Researcher: The target is a zinc ribbon protein from Sphingomonadales: MPSKPRDLANPIRDLFDAAVRHYAVKLTCPRCRNQRIFDPHALWYHFHKRGLPDWLPDVREKCRCTSCGARRPTLDLVHEEPNDDTLPMPSETVWKQELRRRR

The starting design is a 70-residue minibinder: QLLDEEDLNDPAVRYYRRRRRRSLARRRAAGLPPYDDEEEDDYYPPGYIEIGGFRIYYYSEEEAAWLAAQ

Where does it sit?

Modeller: The binder's second helix lies against target His22, His41 and the stretch from Glu81 to Trp95, which mixes acidic and nonpolar residues. The binder's two strands reach a neighboring surface around target Phe38 and His46, pairing with the target backbone from Lys62 to Thr66. All structures and binding effects here come from computation, not measurement.

Researcher: What does Y15S+E61Y do to the binder?

Modeller: Computed binding goes down. In the second helix, serine hydrogen-bonds to target His22 but loses the tyrosine's contact with His41. In the third helix, Tyr61 rests against target Arg64 and Arg71, where glutamate forms salt bridges. Either loss could be responsible.

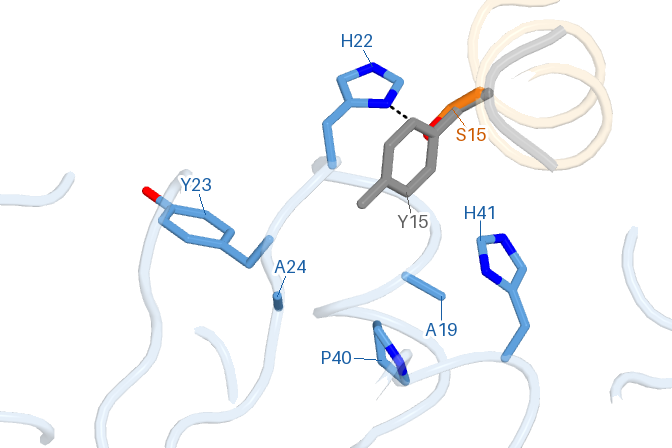
Y15S near target His22 and His41, with the old side chain gray, the new one orange and target residues blue. Each close-up shows one of several predicted models, with close polar atoms joined by dashes; the text counts only contacts that most of the models share.

Researcher: And Y15Q+S60Y?

Modeller: Predicted affinity is about the same. Gln15 touches target His22 but not His41, while loop residue Tyr60 adds contacts with target Asp58, Glu61 and Lys62. The effects may cancel, or both may be small. The starting sequence remains the working design.

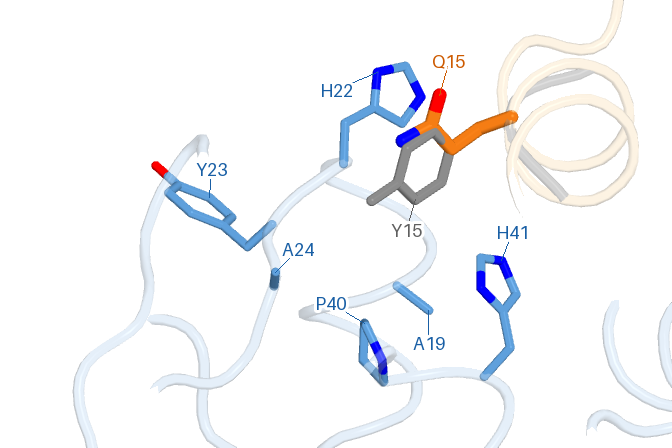
Y15Q beside target His22, Tyr23 and His41.

Researcher: What about R19P+E63D?

Modeller: This is a far poorer predicted binder, and it cannot be placed reliably on the target. Binder Arg19 normally forms salt bridges with target Asp39 and Glu81, whereas binder Glu63 only grazes target Lys62. Proline removes that positive charge and probably disrupts the second helix, though the swaps are not separated.

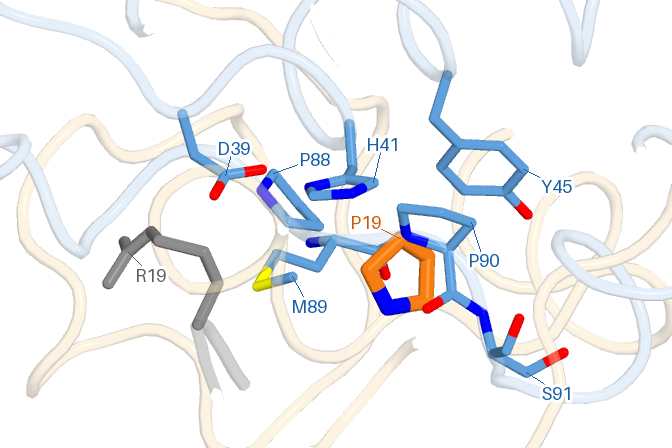
R19P laid onto the earlier pose, near target Asp39, His41 and Met89.

Researcher: How does R19F+F54S fare?

Modeller: The predicted effect is negative, and the binder shifts. Phe19 still touches target Asp39 and His41 but cannot form salt bridges. On the second strand, Ser54 gives up the phenyl ring's broad contact with target Leu27, Cys29, Phe38, Cys65 and Pro73. A small polar group seems ill suited to that largely nonpolar pocket, but both swaps may contribute.

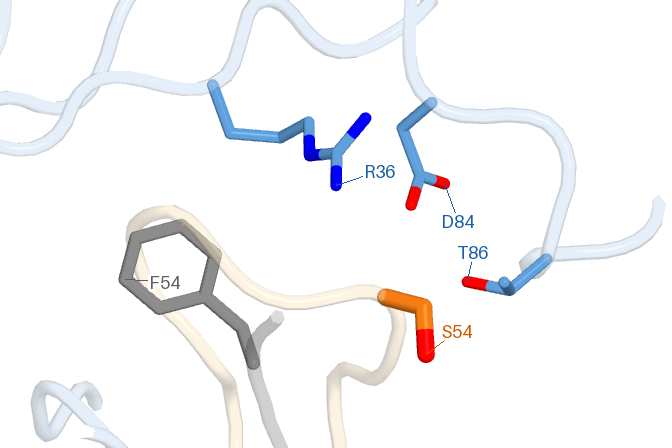
F54S, with the old binder laid onto the new pose, near target Arg36, Asp84 and Thr86.

Researcher: What happens with L2E+L3F?

Modeller: Computed binding goes up. Both leucines in the N-terminal loop only brush target Arg100. Now Phe3 lies against target Glu92, Trp95 and Lys96, and the backbone of binder Glu2 hydrogen-bonds to that lysine. The loop seems better anchored, although neither swap can take sole credit. This becomes the working design.

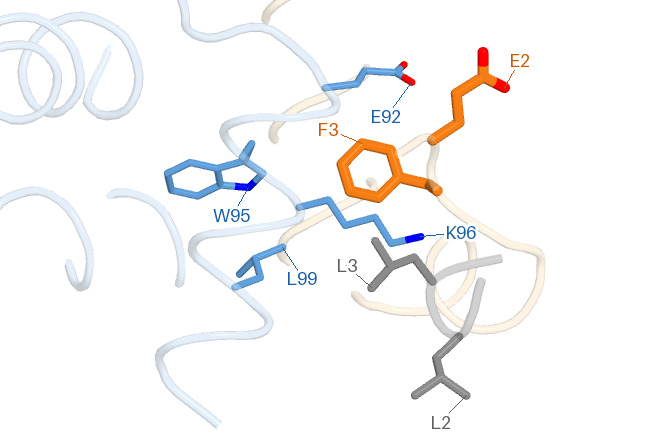
L2E+L3F, with the old binder laid onto the new pose, beside target Glu92, Trp95 and Lys96.

Researcher: And R22D+I56R on that background?

Modeller: Predicted affinity decreases. In the second helix, Asp22 turns a salt bridge with target Glu81 into a meeting of like charges. On the second strand, Arg56 loses isoleucine's contacts with target Phe38 and Cys63 and its backbone hydrogen bond to His46. The pose moves, plausibly through both repulsion and lost nonpolar contact.

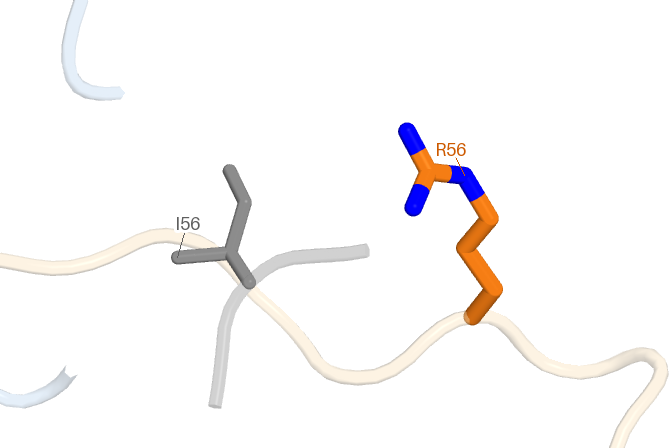
I56R, with the old binder laid onto the new pose and no target residue close enough to draw.

Researcher: What does Q1N+D7Q give?

Modeller: Computed binding holds about steady. Asn1 loses a backbone hydrogen bond to target Thr93. In the first helix, Gln7 touches target Lys96 but gives up the salt bridges to it and Arg100, suggesting that these peripheral interactions count for little. Neither swap is kept.

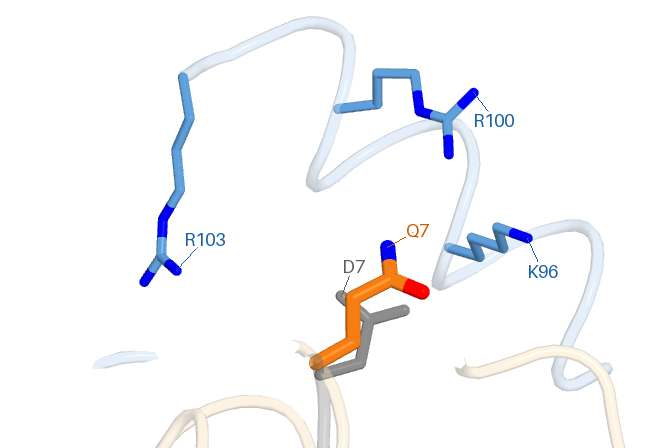
D7Q near target Lys96, Arg100 and Arg103.

Researcher: How about Y15F+R19G?

Modeller: The pair is computed to be unfavorable. Phe15 preserves tyrosine's contacts with target Ala19, His22 and His41. That points toward Gly19, which loses the salt bridges to target Asp39 and Glu81 and may also loosen the helix.

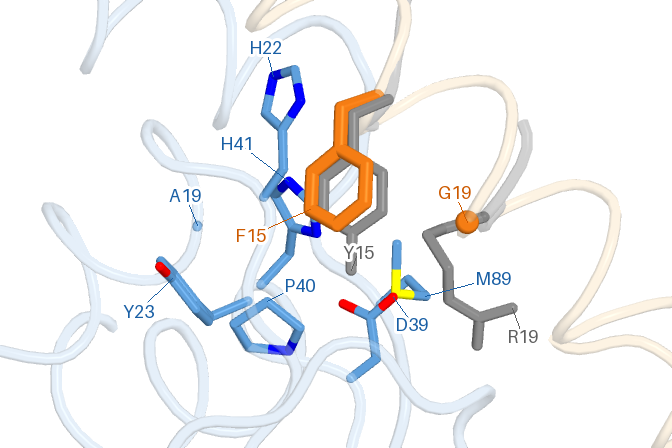
Y15F+R19G beside target His22, Asp39, His41 and Met89.

Researcher: And R27G+E38D?

Modeller: The variant is a poorer predicted binder. Arg27, in the second helix, leans on target Asp85 and hydrogen-bonds to its backbone; glycine does neither. Binder loop residue 38 has little contact to lose, so the missing arginine, or glycine's flexibility, is the likelier cause.

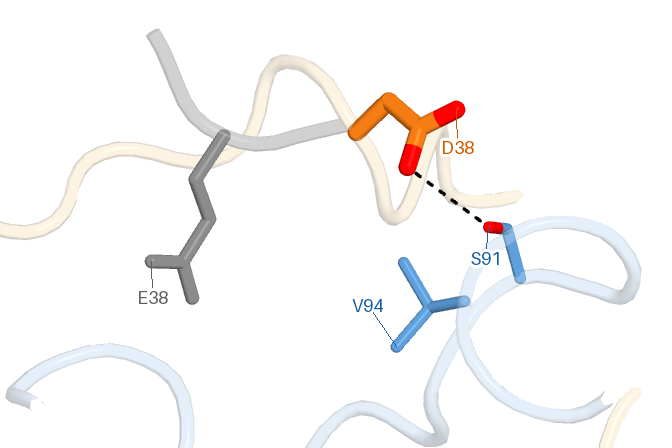
E38D, with the old binder laid onto the new pose, near target Ser91 and Val94.

Researcher: What comes of Y44W+Y57W?

Modeller: Computed binding goes down. Binder loop position 44 has no lasting target contact either way. On the second strand, Trp57 keeps its backbone pairing with target Lys62 but loses tyrosine's contact with Arg64. The larger ring may fit less well, though an effect of Trp44 on the binder's fold is possible.

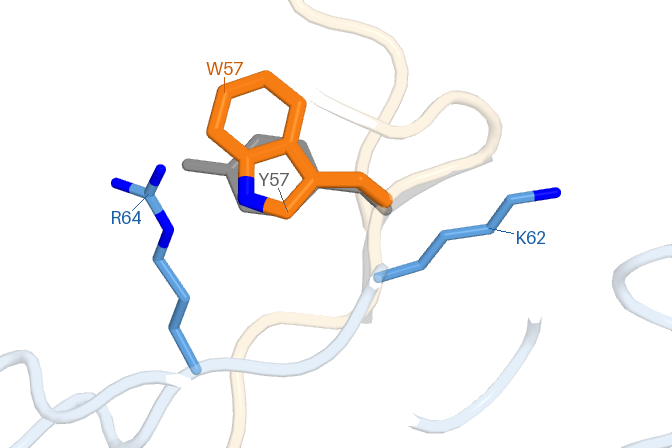
Y57W beside target Lys62 and Arg64.

Researcher: What about F3D+Y16F?

Modeller: The predicted effect is roughly neutral, so the working design stays. Asp3 lets go of the target. In the second helix, Phe16 still sits among target His41, Met89, Pro90 and Trp95, without tyrosine's hydrogen bonds to the target backbone. Neither the ring at binder position 3 nor this hydroxyl seems essential, though new contacts from binder Ala12 and Arg17 may compensate.

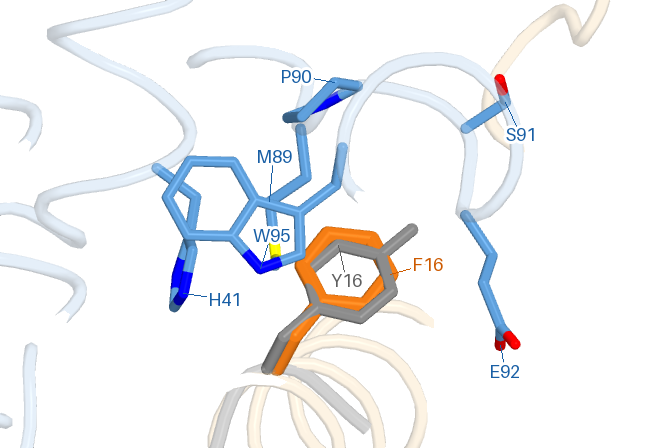
Y16F among target His41, Met89, Pro90 and Trp95.

Researcher: And F54W+Y59N?

Modeller: Predicted affinity decreases. Trp54 occupies phenylalanine's pocket, trading contacts with target Asn34 through Arg36 for Phe38, Cys63 and Arg64. In the binder loop after the strand, Asn59 loses tyrosine's contact with target Leu52. This variant alone cannot say which change matters.

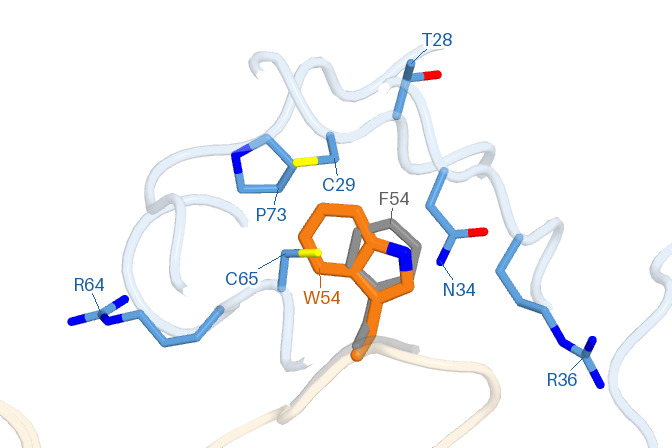
F54W among target Cys29, Arg36, Cys65 and Pro73.

Researcher: How does G52A+E61I come out?

Modeller: Its predicted effect is negative. In the turn between the strands, Ala52 touches target Arg36 but loses a backbone hydrogen bond to Asn34. Ile61 forfeits the salt bridges to target Arg64 and Arg71, as Tyr61 does. Both variants suggest that an acid suits this spot, though neither isolates it.

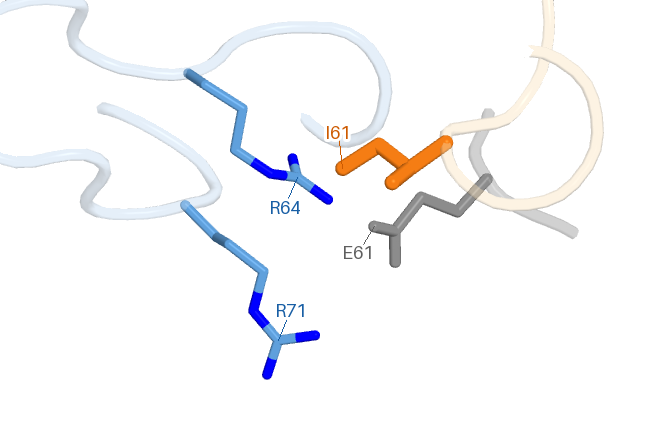
E61I beside target Arg64 and Arg71.

Researcher: What does D7E+I51A do?

Modeller: It makes a better predicted binder. The longer Glu7 pairs with target Arg100 and Arg103 instead of Lys96 and Arg100. On the first strand, Ala51 leaves target Phe38 and Asp84 and sits against Thr86 and Leu87. Binder Gly52 gains a backbone hydrogen bond to target Asp84, and binder Ile56 reaches target Leu43. The smaller side chain may let the strands settle, but Glu7 could also contribute. Both swaps enter the working design.

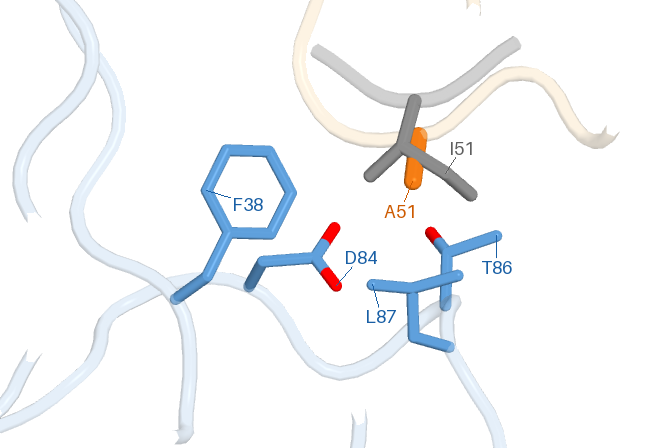
I51A near target Phe38, Asp84, Thr86 and Leu87.

Researcher: And N9Q+F54W?

Modeller: Computed binding is essentially unchanged, and neither swap is kept. Position 9, in the first helix, makes no stable contact with either side chain. Trp54 stays in the pocket around target Leu27, Cys29 and Pro73. This tolerance hints that Y59N explains the earlier decrease, although the background differs.

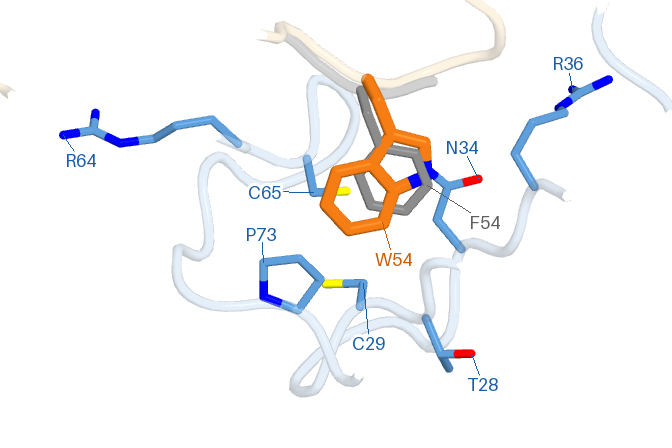
F54W near target Cys29, Asn34, Arg64 and Pro73.

Researcher: What about I49V+F54W?

Modeller: Predicted affinity again stays level. On the first strand, Val49 keeps isoleucine's contacts with target His46 and Leu87. Trp54 reaches target Cys63 and Arg64 while leaving Gln35 and Arg36, so its extra bulk apparently just redistributes contact. The working design is unchanged.

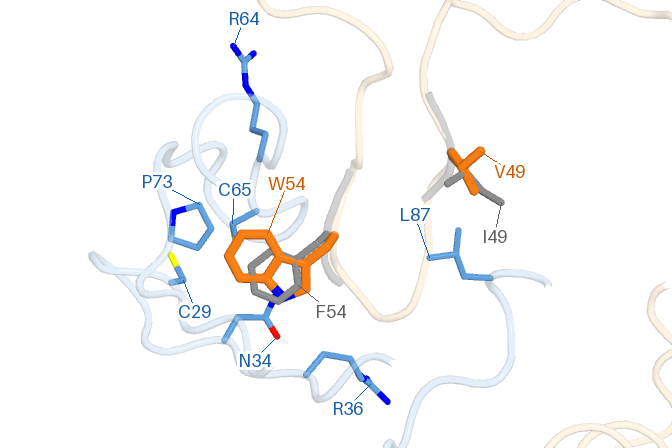
I49V+F54W with target Leu87, Cys29, Cys65 and Pro73.

Researcher: And D4F+Y16L?

Modeller: That combination is computed to be unfavorable. Phe4 finds no partner from the N-terminal loop, where aspartate only skims target Arg100, and neighboring binder Phe3 loses its contacts. Leu16 loses tyrosine's hydrogen bonds and its contact with target Met89. Phe16 keeps that contact in a neutral variant, so the aromatic ring may matter more than the hydroxyl.

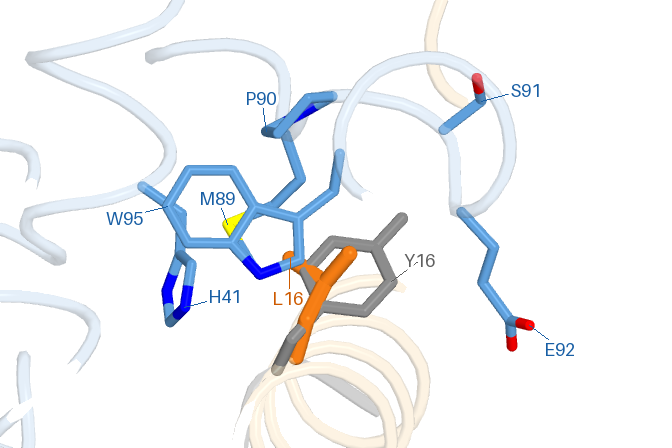
Y16L among target His41, Met89, Pro90 and Trp95.

Researcher: Which design is best overall?

Modeller: The one carrying L2E+L3F+D7E+I51A, a far better predicted binder than the start, with a confidently modelled interface: QEFDEEELNDPAVRYYRRRRRRSLARRRAAGLPPYDDEEEDDYYPPGYIEAGGFRIYYYSEEEAAWLAAQ

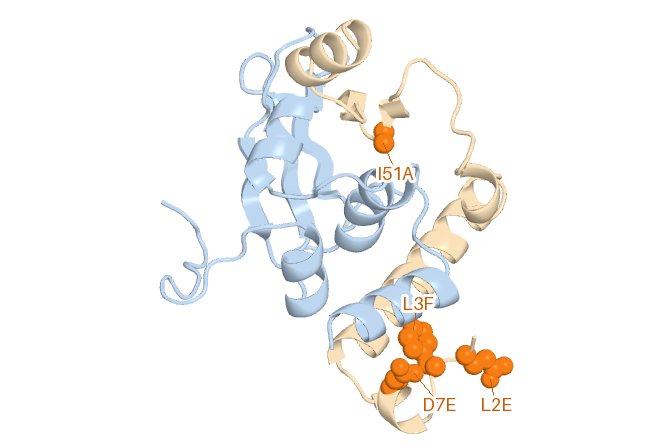
The final complex, with the target pale blue, the binder pale orange and side chains that differ from the start as orange spheres.

Researcher: So what does this target want from a binder?

Modeller: Since the swaps come in pairs, individual preferences are inferences. The predictions favor a helix with arginines at binder positions 19, 22 and 27, facing target Asp39, Glu81 and Asp85, and an aromatic ring at binder position 16. Along the strands, they favor a small residue at 51, phenylalanine or tryptophan at 54, a nonpolar side chain at 56 and tyrosine at 57. Beyond them, binder Tyr59 suits target Leu52, and binder Glu61 suits target Arg64 and Arg71. Binder Glu2, Phe3 and Glu7 accompany the predicted gains, though positions 3 and 7 tolerate other residues.

The predictions argue against proline or glycine in place of the helix's arginines, an acid facing target Glu81, polar or charged replacements at binder positions 54 and 56, and removing the charge at 61. They favor matching charge and shape to each patch over simply adding bulk.